# Substitutions in a nanobody directed at bacterial Dps

A lone phenylalanine, set among leucines on a helical surface, marked the site studied on Dps, the bacterial DNA starvation/stationary phase protection protein. All structures and binding effects described here were computed, and none was measured.

Target sequence: MFDTRNDLPANVRTQVIELLNARLADAIDLGTQTKHAHWNVKGPNFIALHELFDQVAEHLEDHIDTIAERVTALGGTARGTLAAVARATTLRARCTPKHERRGSAHR

Starting nanobody (VHH) sequence: QVQLVESGGGLVQAGGSLRLSCAASGFTFSIYIMAWYRQAPGKEREWVAAISPLGDLTKYADSVKGRFTISRDNAKNTVYLQMNSLKPEDTAVYYCYVIADGAYWGQGTQVTVSA

The predicted pose of the binder on its target:
């Protein structure tokens, strides 16, 4: 008989919880950005493109749930509120300014 | 600033193949869906293919399924369109496309398929 899920030393468990919460923040932020892009799709679009946006969002939701469940299984608190995500996400740098030049839409 | 630069177009006989490339810069390429569109003379621009950020999901217009393959290399910030079994009706200007805070297009690359 063994319980391998909870055999981690406490300091390792804390580090894994922090890594998972960092990935959780990134996944939630990316999910929001995917929905934002989906809402703002302009120009010639077809059902298949909207389906792709939906599928990417669904895959992200599944990843979000999996990460959060791993955090709680380790005895941590999944930190998925908007404020927590905004503080922790690494995607801020990857969202470097996409210029709001409306001209780019008319190329 | 966001830039998309297509290349690889040209003249090819029906049944032939071409591979298009789109080099992207000025944004975080790896987190966005990328797409190809095309516009034939006298027609509206139409969607051709799209690919998820990680490259694990792809979608195609019915007219190109089984003949075209979209792919991406996130290390090179490049999206590709492998076009096989080309038909004269594939003749068009092909555009790379990304949507983020707005819609961005490349300049286009001409593909001409002769009978």
């Amino acid at each position: 008989m063994f319980d391998t899920r909870n055999d981690l030393p406490a300091n390792v468990r804390t580090q894994v919880i922090e890594l998972l919460n960092a990935r959780l923040a990134d996944a939630i932020d990316l999910g929001t950005q995917t929905k934002h892009a989906h809402w703002n799709v302009k120009g010639p679009n077809f059902i298949a493109l909207h389906e792709l946006f939906d599928q990417v969002a669904e895959h992200l939701e599944d990843h979000i749930d999996t990460i959060a469940e791993r955090v709680t299984a380790l005895g941590g608190t999944a930190r998925g509120t908007l404020a927590a995500v905004a503080r922790a996400t690494t995607l801020r740098a990857r969202c470097t300014p996409k210029h709001e030049r409306r001209g780019s839409a008319h190329r | 600033q966001v830039q998309l630069v297509e290349s690889g177009g040209g003249l090819v006989q029906a049944g032939g193949s071409l591979r298009l490339s789109c080099a992207a810069s000025g944004f975080t390429f790896s987190i966005y869906i990328m797409a190809w569109y095309r516009q034939a003379p006298g027609k509206e621009r139409e969607w051709v293919a799209a690919i998820s950020p990680l490259g694990d999901l792809t979608k195609y217009a019915d007219s190109v399924k089984g003949r075209f393959t979209i792919s991406r290399d996130n290390a090179k910030n490049t999206v590709y369109l492998q076009m096989n079994s080309l038909k004269p009706e594939d003749t068009a200007v092909y555009y790379c496309y990304v949507i983020a805070d707005g819609a961005y297009w490349g300049q286009g690359t001409q593909v001409t398929v002769s009978a």

Residues were numbered sequentially along each chain, not by an antibody scheme. Each round introduced substitutions into the best design so far, termed the parent, and was compared with it.

## Round 1: G26R/T28W

In the binder's CDR1, Gly26 had no stable target contact and Thr28 grazed target Arg94. The sequence containing G26R/T28W was predicted to bind more tightly and became the parent. The pose shifted, with Trp28 lying against target Arg23 and Arg26 brushing target Arg94. The broad indole may have buried more surface, although this round did not separate the substitutions.

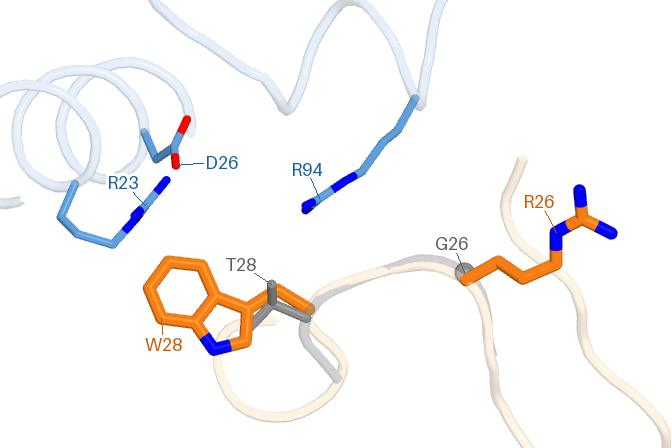
G26R/T28W near target Arg23, Asp26 and Arg94, with the old binder overlaid on the new pose (old side chains gray, new orange, target residues blue). These views use one predicted model apiece and draw its polar contacts as dashes; the description keeps to bonds found in a majority of the models.

## Round 2: I99Y

Ile99 in CDR3 rested against the target's phenylalanine, Phe53. With I99Y, the modelled complex seemed more tightly bound, and the substitution was carried forward. Tyr99 reached target Ala37, Leu49 and Phe53, while binder Tyr32 gained a hydrogen bond to target Gln33. The longer, aromatic side chain probably filled this nonpolar patch more fully.

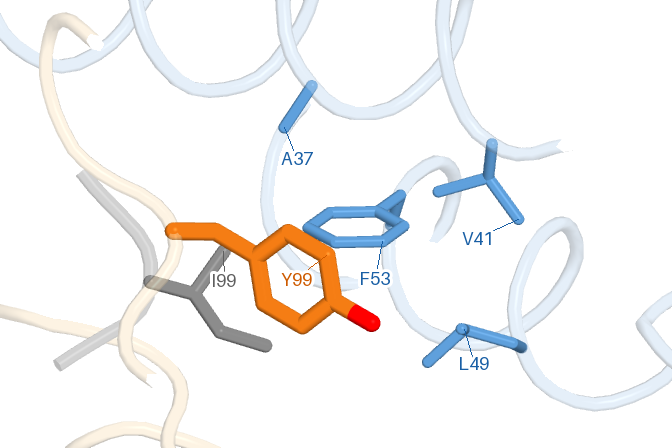
I99Y beside target Ala37, Val41, Leu49 and Phe53.

## Round 3: Y32L/A50I

Tyr32 in CDR1 contacted target Leu30 and hydrogen-bonded to Gln33, while Ala50 in CDR2 skimmed target Leu49 and Leu52. Once Y32L/A50I was introduced, the nanobody became a much weaker predicted binder. It could not be placed reliably on the target. Loss of the tyrosine hydroxyl and crowding at position 50 were both possible causes.

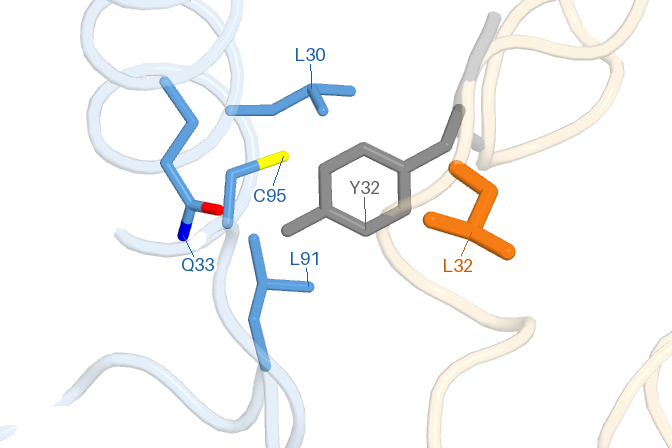
Y32L with target Leu30, Gln33, Leu91 and Cys95.

## Round 4: W28T/Y99N

In the parent, Trp28 now lay on target Asp26 and Leu91, and Tyr99 on target Ala37, Leu49 and Phe53. The sequence containing W28T/Y99N was predicted to bind far more loosely. Thr28 hydrogen-bonded to target Arg94, and Asn99 retained only target Ala37. Small polar side chains apparently could not replace the packing of the aromatic pair.

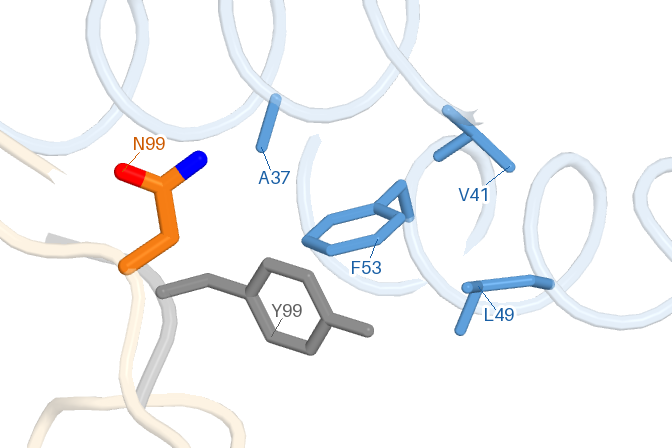
Y99N beside target Ala37, Val41, Leu49 and Phe53.

## Round 5: F27L/K59F

Phe27 in CDR1 grazed target Arg94. Lys59 in CDR2 lay along target Ala48 and Leu52 and formed a salt bridge with Glu51. With F27L/K59F, the computed complex seemed far more loosely bound. No dependable pose emerged. Phenylalanine cannot pair with a carboxylate, which may have mattered, as may altered support for CDR1 at position 27.

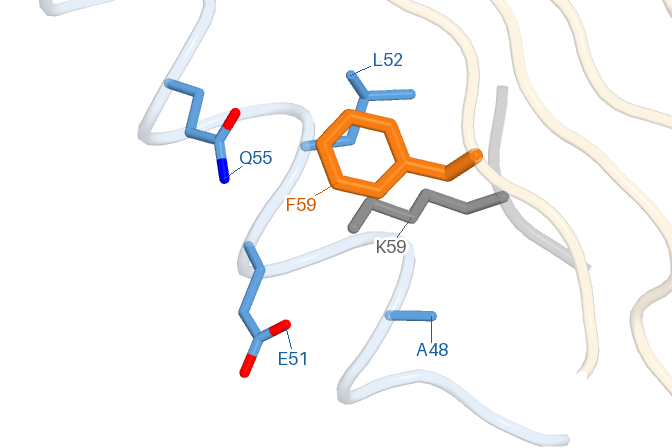
K59F with target Ala48, Glu51, Leu52 and Gln55.

## Round 6: Y99L

Binder Tyr99 spanned target Ala37, Leu49 and Phe53. Once Y99L was introduced, the nanobody became a weaker binder in the prediction. Leu99 reached only Ala37, and binder Asp101 lost its packing and backbone hydrogen bond with target Gln33. Hydrophobicity alone seemed insufficient at position 99, since both leucine and isoleucine lacked the ring's reach.

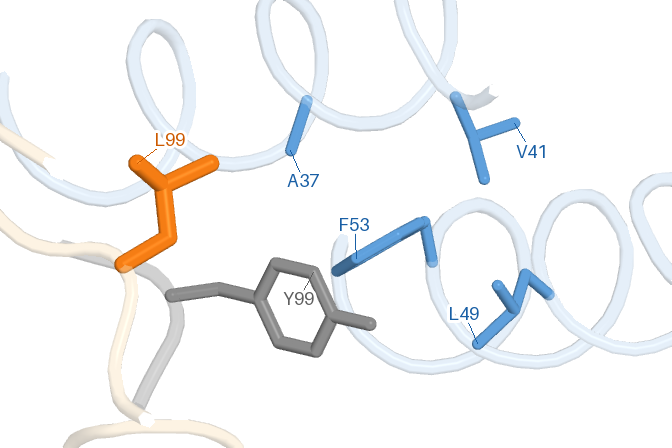
Y99L beside target Ala37, Val41, Leu49 and Phe53.

## Round 7: I33F

Ile33 in CDR1 sat against target Phe53 and Val56. The sequence containing I33F was expected to bind much more loosely. Its placement was too uncertain to assign contacts. Because the side chain remained nonpolar, the likely problem was shape, with a rigid ring too large for the available space.

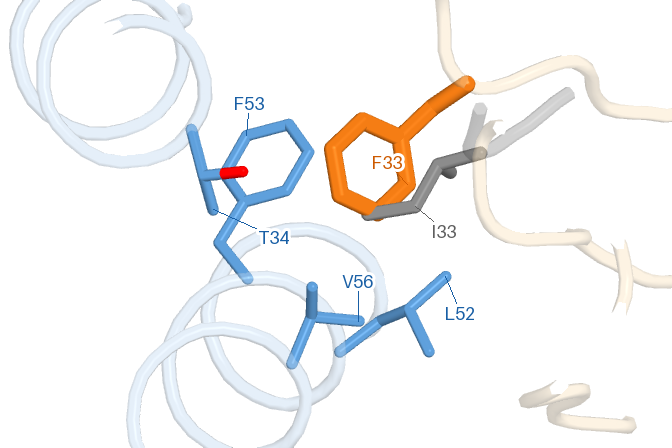
I33F with target Thr34, Leu52, Phe53 and Val56.

## Round 8: R26G/I31P

In CDR1, Arg26 brushed target Arg94 and Ile31 contacted target Leu30 and Leu91. With R26G/I31P, the modelled complex seemed far more loosely bound. Gly26 made no lasting contact, Pro31 kept only target Leu30, and binder Tyr99 left target Leu49 and Phe53. Proline may have distorted the loop, though a cost of removing arginine was not excluded.

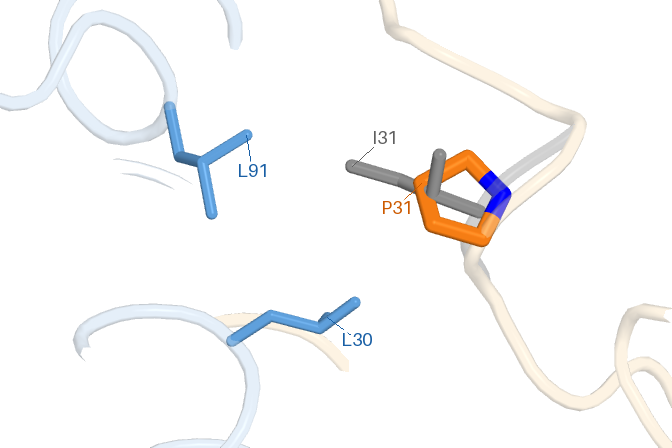
I31P beside target Leu30 and Leu91.

## Round 9: F27I/P53I

Binder Phe27 lightly touched target Arg94, and Pro53 in CDR2 rested on target Val56. Once F27I/P53I was introduced, predicted binding became much weaker. Ile27 had no steady partner, Ile53 met target Leu30 in a shifted pose, and binder Tyr32 lost its hydrogen bond to target Gln33. Either substitution could have reshaped its loop.

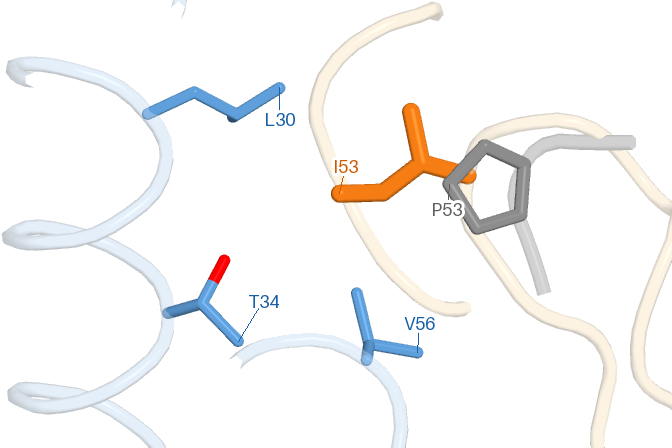
P53I with target Leu30, Thr34 and Val56.

## Round 10: L57P/Y99I

Leu57 in CDR2 contacted target Leu52 and Gln55, while binder Tyr99 covered target Ala37, Leu49 and Phe53. The sequence containing L57P/Y99I was predicted to bind more loosely. Pro57 lost target Gln55, and Ile99 lost target Leu49. Reversing the favorable substitution of round 2 probably contributed, leaving the effect of proline unresolved.

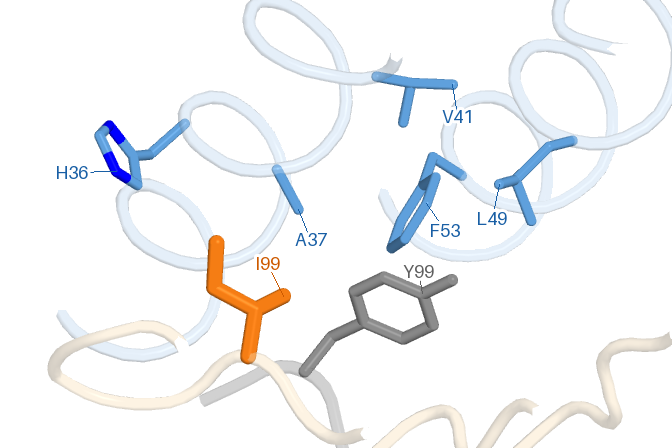
Y99I beside target His36, Ala37, Val41, Leu49 and Phe53.

## Round 11: W28F/K59V

Binder Trp28 lay on target Asp26 and Leu91, and binder Lys59 paired with target Glu51. With W28F/K59V, the computed complex seemed much more loosely bound. Phe28 held no stable contact, while Val59 touched target Ala48, Leu49 and Leu52 without a salt bridge. Both the smaller ring and the missing charge were plausible causes.

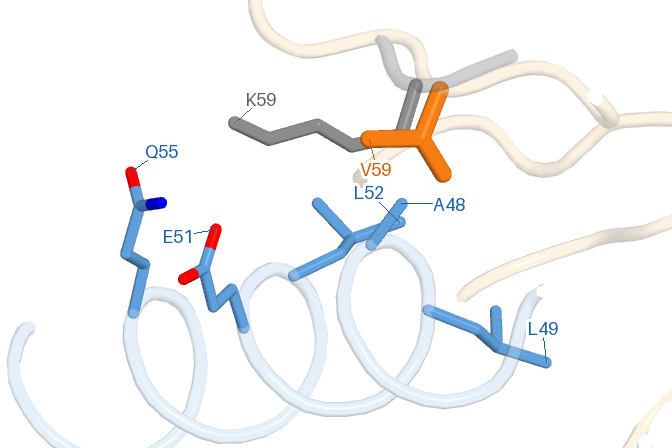
K59V with target Ala48, Leu49, Glu51, Leu52 and Gln55.

## Round 12: P53K

Binder Pro53 sat on target Val56. Once P53K was introduced, the nanobody became a weaker predicted binder. Lys53 found no consistent partner, the pose moved, and binder Asp101 disengaged from target Gln33. A flexible, charged side chain presumably suited this nonpolar spot less well than compact proline.

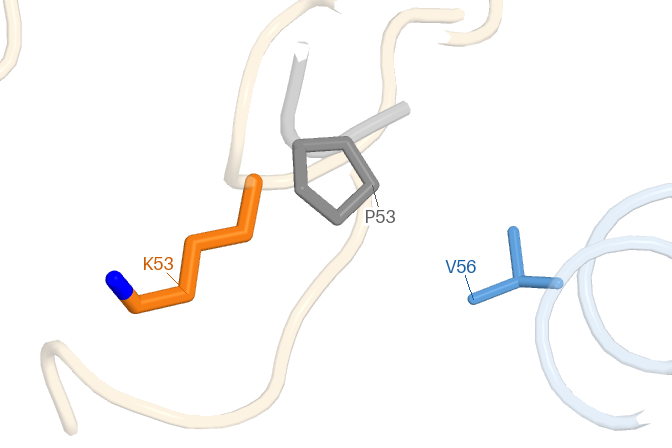
P53K beside target Val56.

## Round 13: F27N/S52R

Binder Phe27 grazed target Arg94, and Ser52 in CDR2 skimmed target Leu52 and Val56. The sequence containing F27N/S52R bound more loosely in the model. Asn27 made no steady contact. Arg52 pressed against target Leu52 and Val56, but the pose shifted and binder Trp28, Pro53 and Leu57 all lost packing. Accommodating arginine or removing phenylalanine may have displaced these established contacts.

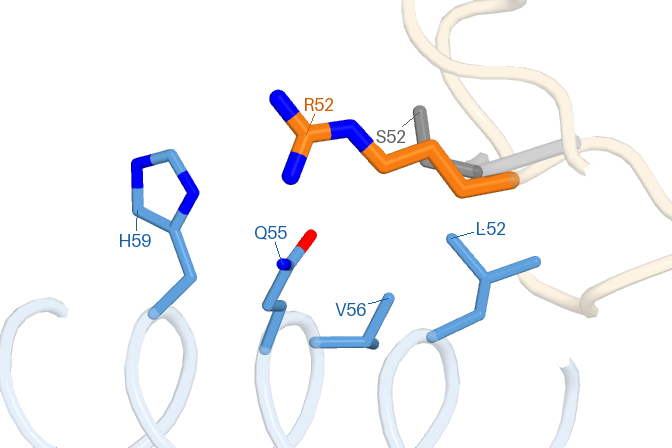
S52R with target Leu52, Gln55, Val56 and His59.

## Round 14: Y32F/K59R

Binder Tyr32 hydrogen-bonded to target Gln33, and binder Lys59 formed the salt bridge with target Glu51. With Y32F/K59R, the modelled complex seemed more loosely bound. In an altered pose, Arg59 preserved the bridge, whereas Phe32 left target Leu30 and Gln33 and only brushed Cys95. This suggested a role for the hydroxyl, although the bulkier arginine could also have contributed.

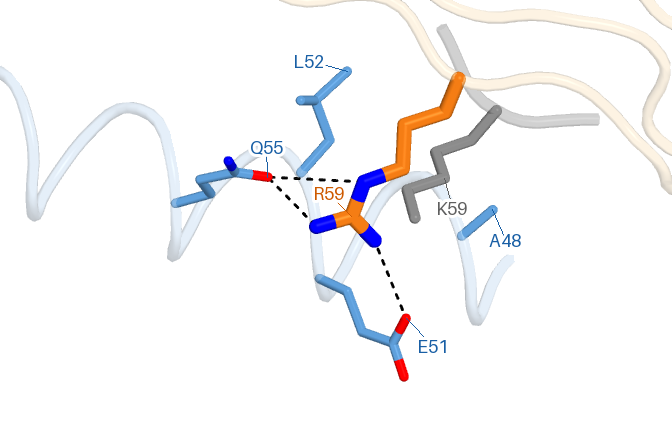
K59R beside target Ala48, Glu51, Leu52 and Gln55.

## Round 15: W28Y/Y99I

The parent's Trp28 contacted target Asp26 and Leu91, and its Tyr99 contacted target Ala37, Leu49 and Phe53. Once W28Y/Y99I was introduced, predicted binding became far weaker. Tyr28 scarcely reached target Leu91, and Ile99 again lost target Leu49. The decline exceeded that of round 10, which shared Y99I, suggesting that tyrosine was a poor replacement for the indole.

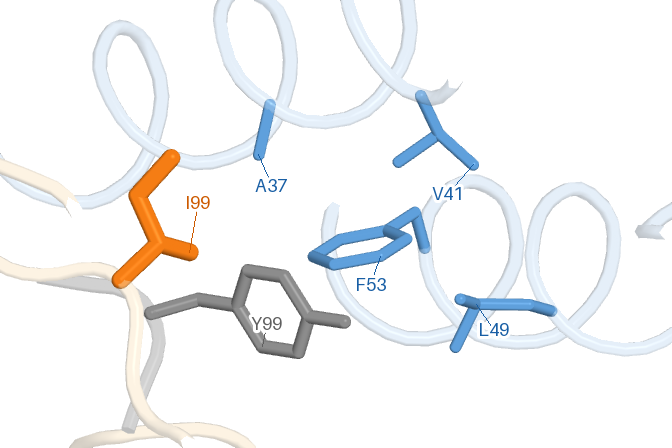
Y99I with target Ala37, Val41, Leu49 and Phe53.

## Round 16: L57F

Binder Leu57 rested on target Leu52 and Gln55. The sequence containing L57F was predicted to bind far more loosely. Phe57 only grazed those residues, the pose shifted, and binder Tyr99 lost target Leu49 and Phe53. The ring probably fitted poorly against the helix, with effects extending to CDR3.

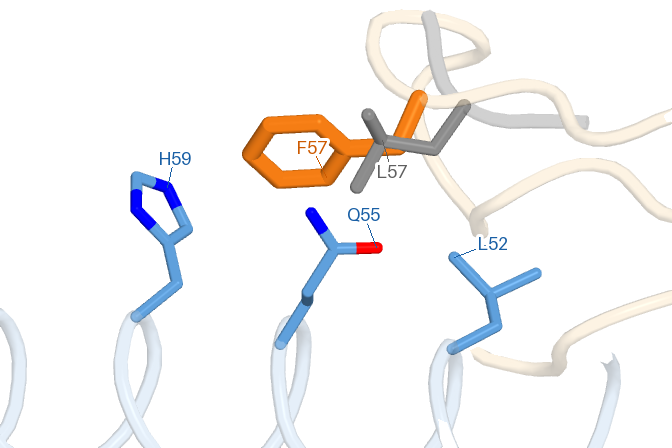
L57F beside target Leu52, Gln55 and His59.

## Round 17: W28T

Binder Trp28 covered target Asp26 and Leu91. With W28T alone, the computed complex seemed far more loosely bound. Thr28 had no persistent contact, and binder Tyr99 and Asp101 also lost packing. The large indole thus appeared to anchor the wider interface, and its removal could by itself have explained round 4.

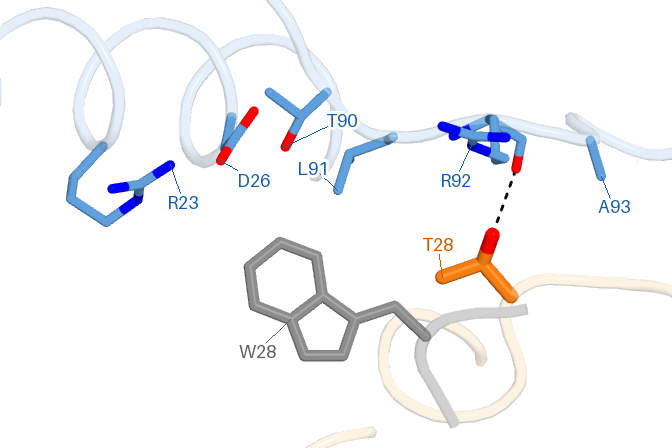
W28T with target Arg23, Asp26, Thr90, Leu91, Arg92 and Ala93.

## Round 18: I33V/D101Y

Binder Ile33 contacted target Phe53 and Val56, while Asp101 in CDR3 engaged target Gln33 through packing and a backbone hydrogen bond. Once I33V/D101Y was introduced, the nanobody became a tighter predicted binder and the new parent.

Val33 kept the same partners. Tyr101 retained the interactions with target Gln33, hydrogen-bonded to target Asp29, and lay against Asp29, Leu91, Arg92 and Cys95. Binder Tyr99 exchanged target Leu49 and Phe53 for packing and a hydrogen bond with target His36. Tyr101 plausibly added buried surface and removed a negative charge near Asp29, although its effect was not isolated.

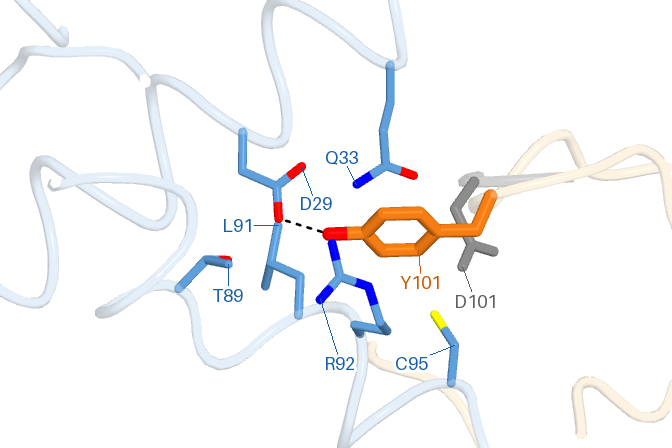
D101Y beside target Asp29, Gln33, Thr89, Leu91, Arg92 and Cys95.

## Round 19: V33I/A100T

Binder Val33 rested on target Phe53 and Val56, and Ala100 in CDR3 skimmed target Gln33 and Cys95. The sequence containing V33I/A100T was predicted to bind about as tightly as the parent, which was retained. Ile33 added target Leu52 and Thr100 settled against target Cys95, without evident benefit. Unless the substitutions offset each other, valine and isoleucine were interchangeable, pointing to D101Y as the source of the preceding gain.

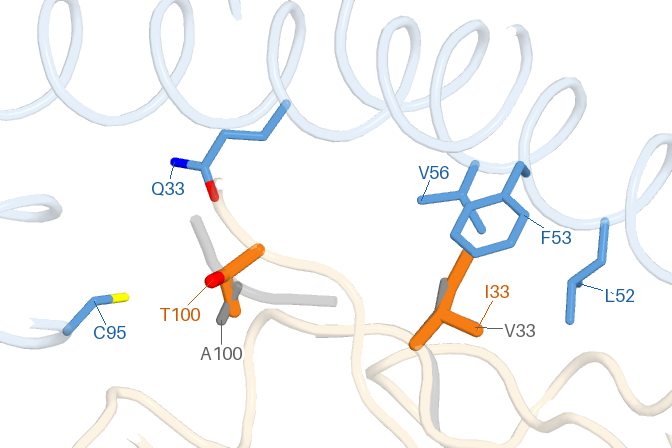
V33I/A100T with target Gln33, Leu52, Phe53, Val56 and Cys95.

## Final design: G26R/T28W/I33V/I99Y/D101Y

The best design came from round 18. It was predicted to bind far more tightly than the starting nanobody, and its interface was modelled with moderate confidence.

Final sequence: QVQLVESGGGLVQAGGSLRLSCAASRFWFSIYVMAWYRQAPGKEREWVAAISPLGDLTKYADSVKGRFTISRDNAKNTVYLQMNSLKPEDTAVYYCYVYAYGAYWGQGTQVTVSA

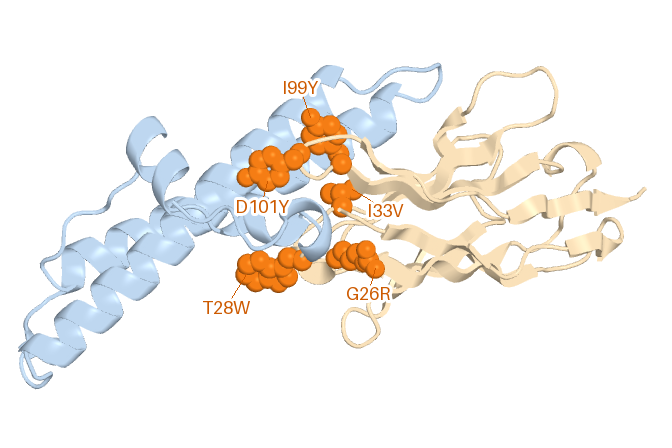
The final complex, with the target pale blue, the binder pale orange and side chains that differ from the start as orange spheres.

## What the predictions favored against Dps

The predictions favored large aromatic side chains at binder positions 28, 99 and probably 101. In the final model, Trp28 covered target Leu91 and Arg94, Tyr99 met target His36 and Ala37, and Tyr101 linked target Asp29 and Gln33 to Leu91, Arg92 and Cys95. These tyrosines combined packing with hydrogen bonding, as did binder Tyr32 at target Gln33.

Against the target helix bearing Leu52, Phe53 and Val56, smaller aliphatic residues were preferred: valine or isoleucine at binder position 33, proline at 53 and leucine at 57. Paired substitutions gave less direct support for keeping binder Phe27, Ile31 and Tyr32, along with Lys59 opposite target Glu51. Framework Trp47, Ala61 and Asp62 contacted the target around Asn45 but were never varied.

The predictions disfavored smaller residues at binder positions 28 and 99, phenylalanine at 33 or 57, and lysine at 53. Added bulk was therefore useful only at particular positions, apparently where a ring could reach more target surface without crowding the close fit along the helix.